# Fitting a minibinder to a Chloroflexota response regulator

A tyrosine stands on a helix of this target, a response regulator from Chloroflexota, beside a hydrophobic patch bordered by aspartates and an arginine. A 67-residue minibinder meets this surface with its second and third helices. Nothing here is measured: the structures and all effects on binding are computed.

Target sequence: MAKILLVEDDALIRDLIAYRLQNHHFDVVAASDGKEGVLLAKSENPDLILMDMRMPIMDGWEATEQIKTWPPTATIPIIALTAQSAAIVGQREMSVSYDGYAQKPVEFKRLLTQIESLIQQRIVA

Starting binder: MPSIEEIARELAEAAKSPVNRERFERFAKRVMKRAKKAEKAGDPEELEKLKSLVNEYRAQQKDIASD

Structure prediction before any mutation:
């Protein structure tokens, strides 16, 4: 059973996404901000991270950079959850590399396809 | 524009088919707390968001119940 870390500060959105993932046979660990997300990425060693980009305390860009630059967690795939289009997010020149993007409101079937694909790619790599 | 009464009615409908009563009660409590705050603050965007989330919750119940 693959483990997903969900980093999302809205408790209602967090519940809705986590419950759907659990019903699709994922083990879900949830964080309410980027700092907690970084800590749980290190302690839980998830197979994939869903990272909301706008959060208090530590945003998704800063959290992703910390996860991607720490060797034990650097290979964990990260899907960015964003209110902006993927084209707008991808226009930024960044040292941080996301493995996927999901625009809010999240279309769950498409998200599930991305999750499964990225977990599979990591296993083969 | 959704009202707090409309949101409460939709939650009451969801209560009739509780796939997970404890989860429903936590979800409903959070929705109503935020809806009351949004009404006092005059925040129609938050009320629209909450209605959309309740609709998503109800859709999840139907998907799960059909399994």
């Amino acid at each position: 059973m693959a483990k997903i870390l969900l980093v999302e500060d809205d408790a209602l959105i967090r519940d809705l996404i986590a419950y759907r993932l659990q019903n699709h046979h994922f083990d879900v660990v949830a964080a309410s901000d980027g700092k907690e997300g970084v800590l749980l990425a290190k302690s839980e060693n998830p197979d994939l991270i869903l990272m909301d980009m706008r959060m208090p305390i530590m945003d998704g860009w800063e959290a992703t950079e910390q996860i991607k630059t720490w060797p034990p967690t650097a290979t964990i795939p990260i899907i960015a959850l964003t209110a902006q289009s993927a084209a707008i997010v991808g226009q930024r020149e960044m040292s941080v590399s996301y493995d996927g993007y999901a625009q809010k409101p999240v279309e769950f079937k498409r998200l599930l396809t991305q999750i499964e694909s990225l977990i599979q790619q990591r296993i083969v790599a | 524009m959704p009202s707090i009464e409309e949101i409460a009615r939709e939650l009451a409908e969801a209560a009739k088919s509780p796939v997970n009563r404890e989860r429903f009660e936590r979800f409903a409590k959070r929705v109503m707390k935020r809806a009351k705050k949004a009404e006092k603050a005059g925040d129609p965007e938050e009320l629209e968001k909450l209605k959309s989330l309740v609709n998503e919750y109800r859709a999840q119940q139907k998907d799960i119940a059909s399994d």

Each step edits the parent sequence, meaning the best binder so far, and is compared with it. Edited residues always belong to the binder.

## Helix 2 and the hydrophobic patch

What is the binding verdict on R23M + K49L? R23, on helix 2, forms a salt bridge with target D15 and lies against target Y19, while K49, on helix 3, pairs with target D10. The prediction is unfavorable: weaker binding. M23 rests on target L16 and Y19, and L49 only grazes D10. Binder R26 and R30 take over D15, but apparently do not make up for the lost pairings.

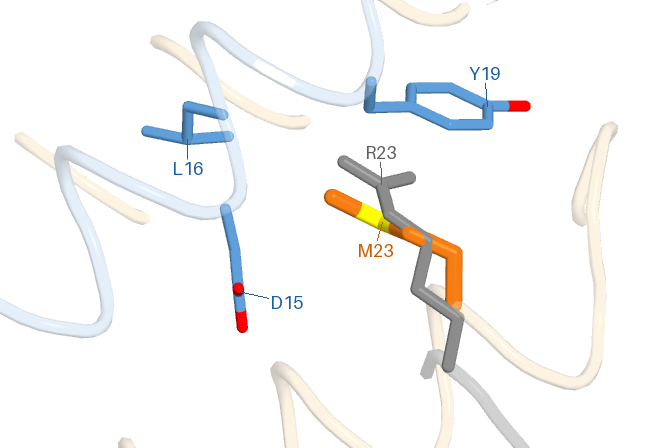
R23M near target D15, L16 and Y19, with the old side chain gray, the new one orange and target residues blue. In every panel, a dashed line is a polar contact in that particular model; the text counts only contacts that most of the models share.

Does R23L + F27I at least match the parent sequence? R23 spans target D15 and Y19, and F27, a turn along, covers target L12 and L16. No, predicted binding falls far short. No reliable pose emerges, so there are no new contacts to read. Two smaller side chains may leave this face underfilled.

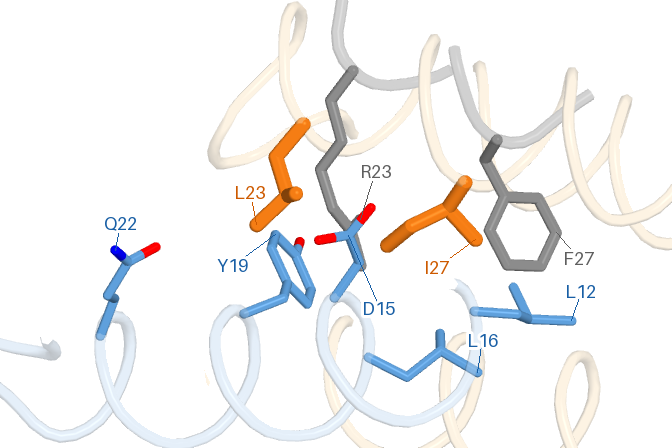
R23L + F27I with target L12, D15, L16, Y19 and Q22.

If we make R23K + I64V, do we lose affinity? Both R23 and I64, near the end of helix 3, touch target Y19. Yes, predicted affinity falls sharply, and the binder cannot be placed with confidence. Lysine keeps the charge but lacks arginine's flat tip, and valine is shorter than isoleucine, so either could loosen the hold on Y19.

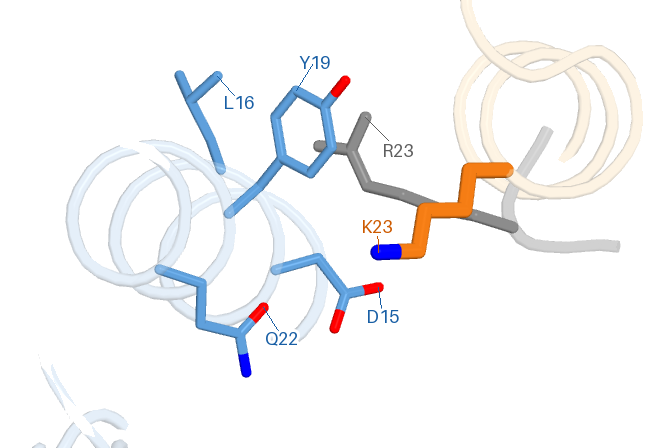
R23K with target D15, L16, Y19 and Q22.

How does L53M + E56K fare? On helix 3, L53 sits on target L12, I13 and L16, and E56 touches L16. Very unfavorably: modelled binding is much weaker, with no dependable pose. A lysine near target R20 could be repelled, and methionine is more flexible than leucine, but their effects cannot be separated.

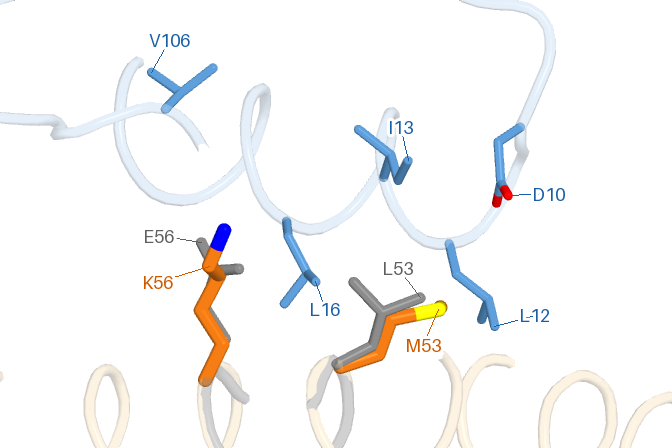
L53M + E56K laid onto the parent's pose, with target D10, L12, I13, L16 and V106.

Is R23F + F27I as good as the parent sequence? Again, R23 meets target D15 and Y19, and F27 meets target L12 and L16. No, it is predicted to fall short. F23 lies across D15, L16 and Y19, I27 keeps both leucine contacts, and binder R30 picks up D15. The drop is smaller than with R23L + F27I, so in this background phenylalanine suits position 23 better than leucine, perhaps through its broad, flat surface.

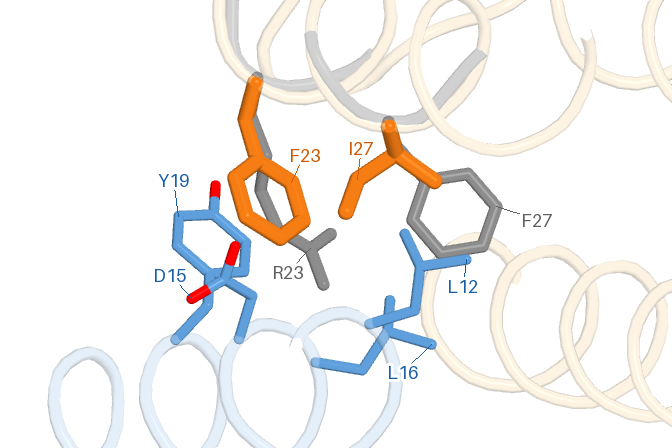
R23F + F27I with target L12, D15, L16 and Y19, the old binder laid onto the new pose.

## Around the target's aspartates and arginine

Does I4V + L53Y cost affinity? I4, on helix 1, has no lasting target contact, while L53 covers target L12, I13 and L16. No, predicted affinity rises, and both edits enter the parent sequence. Y53 keeps those contacts, leans on target D10 and hydrogen-bonds to it. Binder K49 lets go of D10, and E56 gains a salt bridge to target R20. V4 stays clear of the target, so the likelier cause is tyrosine, whose ring and hydroxyl suit a hydrophobic patch with an acidic edge.

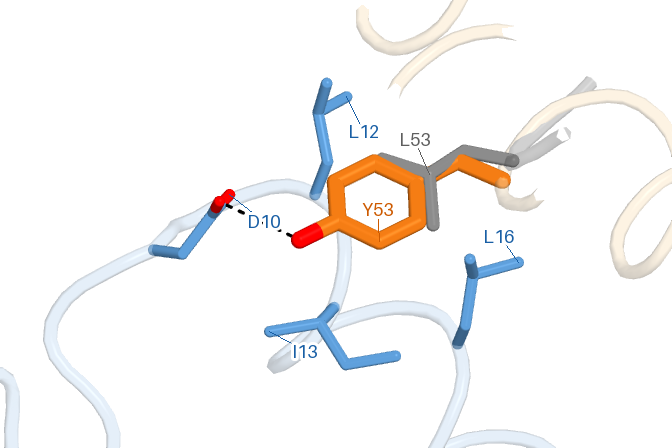
L53Y with target D10, L12, I13 and L16.

What is the verdict on R23A + R34W? These helix 2 arginines pair with target D15 and D10 respectively, and also touch target Y19 and L12. Predicted binding is far weaker, and no trustworthy pose remains. Neither replacement can form a salt bridge, which plausibly leaves the acidic edge poorly matched.

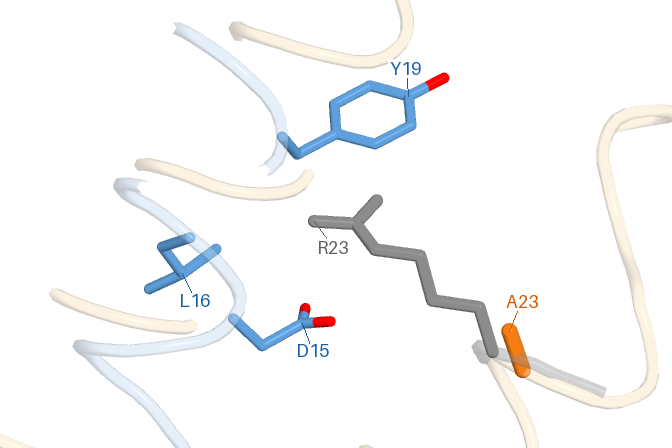
R23A laid onto the parent's pose, with target D15, L16 and Y19.

Does Q60M + D63Q hold level with the parent sequence? On helix 3, Q60 hydrogen-bonds to the backbone of target L16 and touches L16, Y19 and R20, while D63 pairs with R20. No, its computed binding is weaker. M60 keeps the packing without the hydrogen bond, and Q63 offers R20 only a neutral hydrogen bond. Binder F27 and Y53 also slip off L16. Weaker polar anchoring may account for the decline.

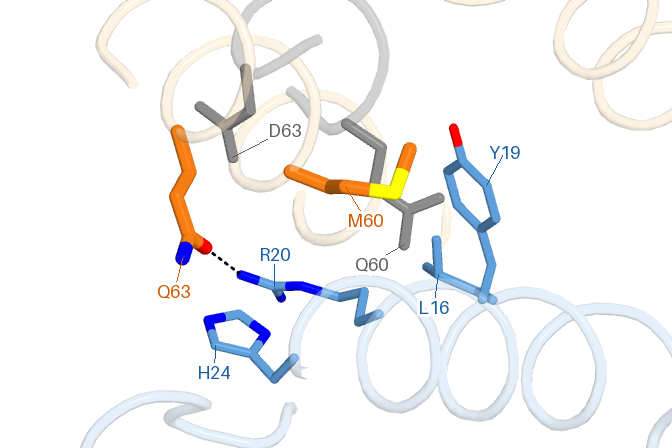
Q60M + D63Q with target L16, Y19, R20 and H24.

If we make L50S + Q60A, does affinity drop? L50, on helix 3, just brushes target L12, and Q60 reaches target L16, Y19 and R20. Yes, predicted affinity falls. S50 makes no stable contact. A60 still touches Y19 and R20, and its backbone hydrogen-bonds to target N23, but it leaves L16. Binder Y53 also loses packing against target D10. The smaller residues may let the helix settle less favorably.

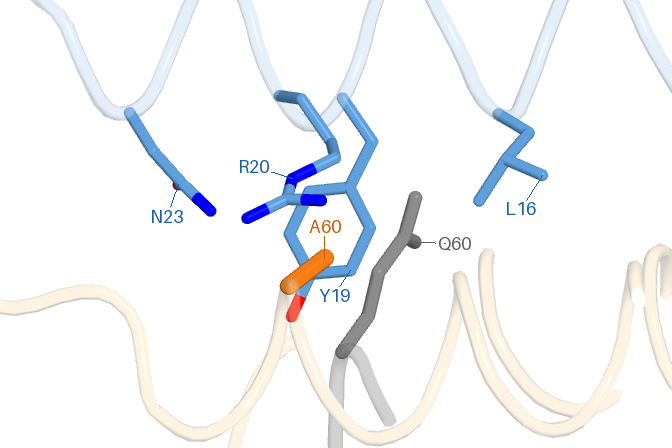
Q60A with target L16, Y19, R20 and N23.

How does R34K + Y57A turn out? R34 pairs with target D10 and lies on target L12, while Y57, on helix 3, rests on target L16. Modelled binding is much weaker, and the placement becomes uncertain. Keeping a positive charge does not rescue this pair. Lysine's different geometry, the missing aromatic ring or both could be responsible.

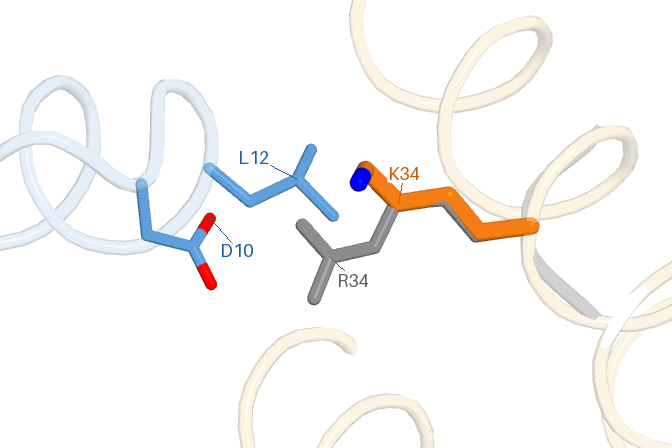
R34K laid onto the parent's pose, with target D10 and L12.

Can R23Q + R30F equal the parent sequence? R23 contacts target D15 and Y19, and R30, also on helix 2, lies over target A11 and L12. No, the prediction falls far short, without a convincing pose. R30 pairs with D15 in the earlier posed variants lacking R23, so removing both arginines may take away that fallback.

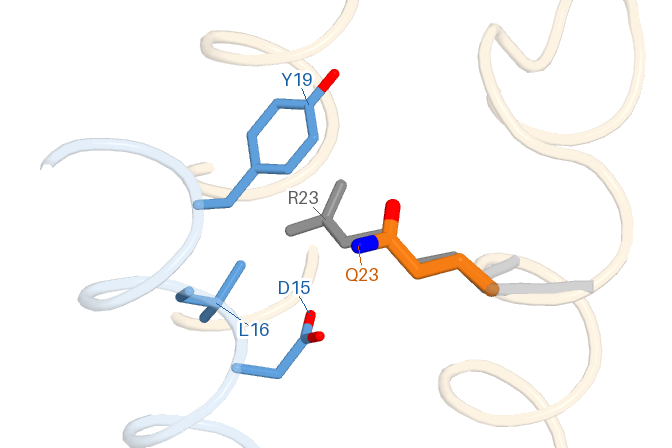
R23Q laid onto the parent's pose, with target D15, L16 and Y19.

Do we give up affinity with R34V + Q60T? R34 binds target D10 beside L12, and Q60 bonds to the backbone of target L16. Yes, predicted affinity drops steeply, and no clear binding mode is found. Both replacements are short and branched near the backbone, so they probably reach less far and suit a helix less well.

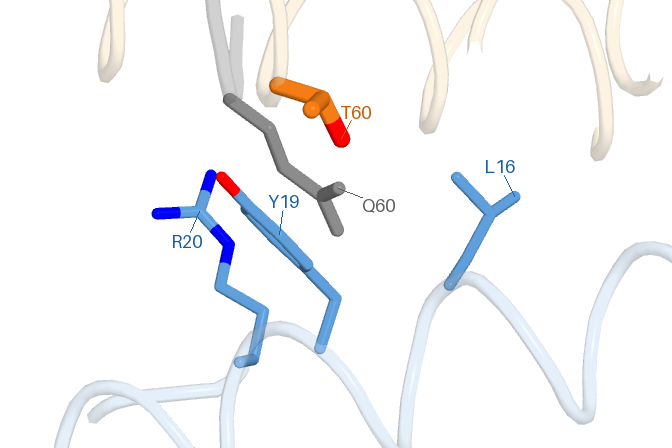
Q60T laid onto the parent's pose, with target L16, Y19 and R20.

What is the verdict on R23L + I64L? Both original residues touch target Y19, and R23 also pairs with target D15. It is strongly unfavorable: far weaker predicted binding and no reliable pose. Leucine at 23 has now done poorly with two different partners, which casts suspicion on it without clearing I64L.

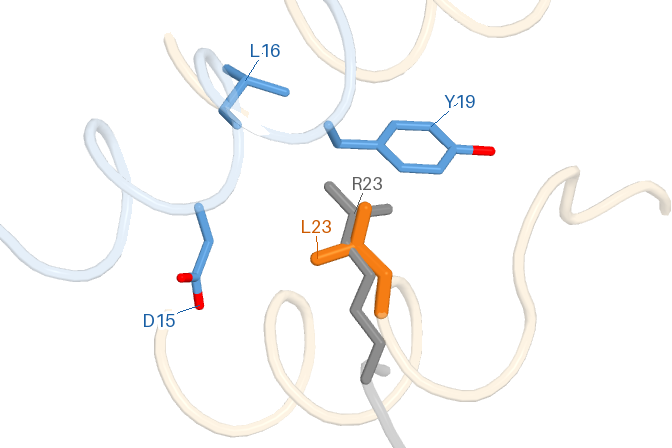
R23L with target D15, L16 and Y19.

## Helix 3 and its neighbors across the site

Does E56L + D63E measure up to the parent sequence? E56 and D63 both form salt bridges with target R20, and E56 also touches target L16. No, it is predicted to bind more weakly. L56 only skims target I13, L16, R20 and V106. E63 keeps its bridge and adds a hydrogen bond to target H24, while binder R30 replaces R23 as the partner of target D15. Leucine seems to surrender a charge pair without gaining firm packing.

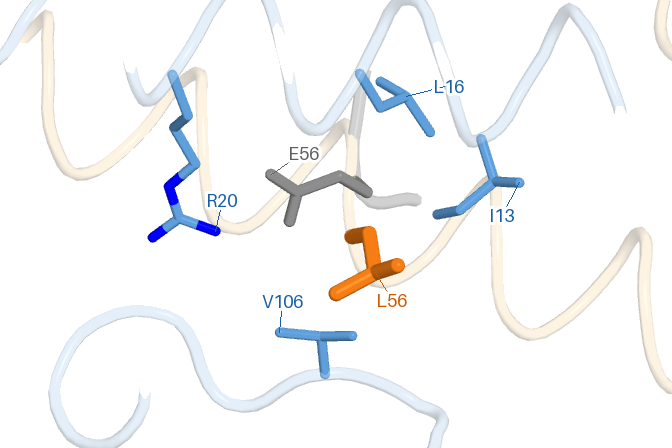
E56L with target I13, L16, R20 and V106.

If we make V31T + E56F, is affinity lost? V31, on helix 2, rests on target L12, and E56 meets target L16 and R20. No, predicted affinity increases, and both edits are carried forward. F56 nestles among target I13, L16, I17, R20, V106 and F108, and its backbone hydrogen-bonds to R20. The ring appears to fill a hollow that leucine only skimmed, making it a likelier cause than T31, which hardly reaches L12.

Other contacts shift too. Binder S52 meets target P105, R30 takes the salt bridge to target D15, and R23 bonds to that residue's backbone instead. Y53 loses its contact with target L16, and Q60 its hydrogen bond there, so neither interaction is indispensable.

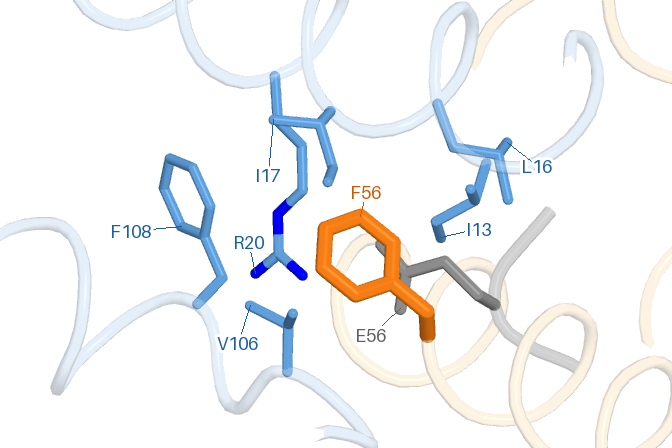
E56F with target I13, L16, I17, R20, V106 and F108.

How does R30M + R34A fare? These arginines now pair with target D15 and D10 respectively, and both lie on target L12. Very unfavorably: computed binding is much weaker. M30 scarcely meets L12, and A34 has no persistent contact. The likely cost is twofold, since each arginine supplies a charged tip for an aspartate and a hydrocarbon stem for the leucine.

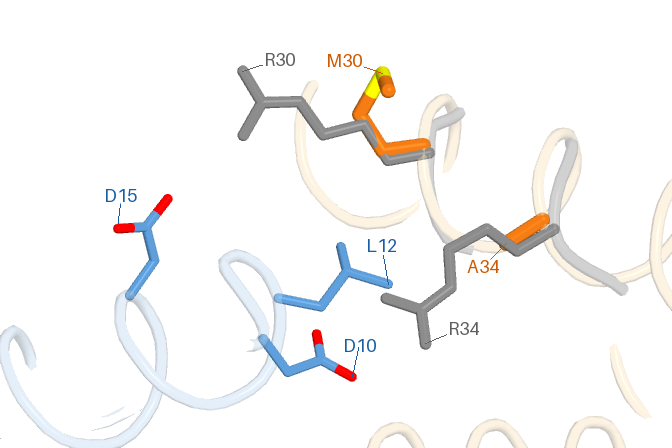
R30M + R34A with target D10, L12 and D15.

Is N20Q + Y53V a match for the parent sequence? Binder N20, in a loop, brushes target Y19, while Y53 hydrogen-bonds to target D10 and covers D10, L12 and I13. No, predicted binding falls far short. Q20 gains packing and a hydrogen bond with Y19, but V53 touches only L12 and I13. Binder K49 returns to D10, yet S52 leaves target P105, and F56 loses packing on target I13 and R20. This suggests that the tyrosine also helps seat its neighbors.

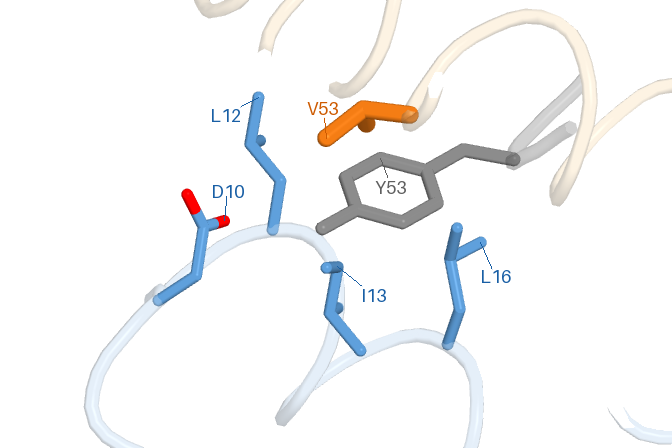
Y53V with target D10, L12, I13 and L16.

Does D63E + D67E sacrifice affinity? D63 now pairs with target R20 and K109, while D67, at the binder's tail, has no regular target contact. No, affinity is predicted to rise, and both edits are kept. E63 gives up K109, retains R20 and hydrogen-bonds to target H24, while E67 remains free. Glutamate's extra reach at 63 is a plausible reason, and would imply that E56L drove the earlier loss with E56L + D63E. Neither step tests D63E alone.

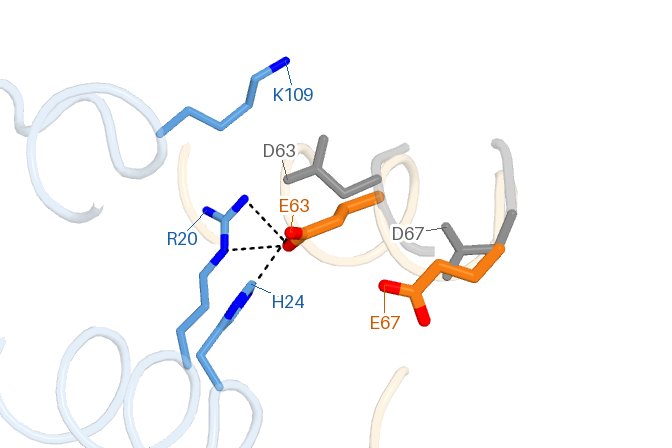
D63E + D67E with target R20, H24 and K109.

## The whole interface

The best design carries I4V + V31T + L53Y + E56F + D63E + D67E. It is predicted to bind far better than the starting binder, with a confidently modelled interface.

Final binder: MPSVEEIARELAEAAKSPVNRERFERFAKRTMKRAKKAEKAGDPEELEKLKSYVNFYRAQQKEIASE

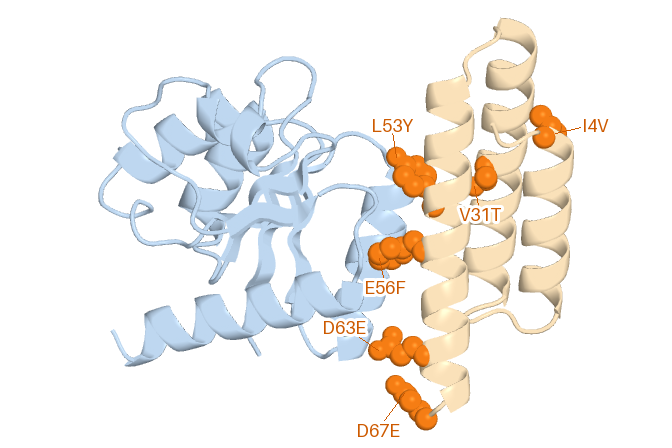
The final complex, with the target pale blue, the binder pale orange and side chains that differ from the start as orange spheres.

At the center, the predictions favor aromatic side chains on helix 3. Phenylalanine at binder position 56 fills the hollow by target I13, I17, V106 and F108, and tyrosine at 53 joins hydrophobic packing to a hydrogen bond with target D10. Binder F27 and Y57 cover target L16.

Around this core, they favor long, complementary charges: arginines at binder positions 30 and 34 for target D15 and D10, and glutamate at 63 for target R20 and H24. Binder R23, against target Y19, and Q60, against target R20, are worth keeping, as every variant that replaces either is predicted to bind less well.

The predictions argue against stripping arginines from helix 2, shrinking the aromatics, or placing leucine or lysine at 56. Because all edits come in pairs, these preferences for individual positions remain inferences.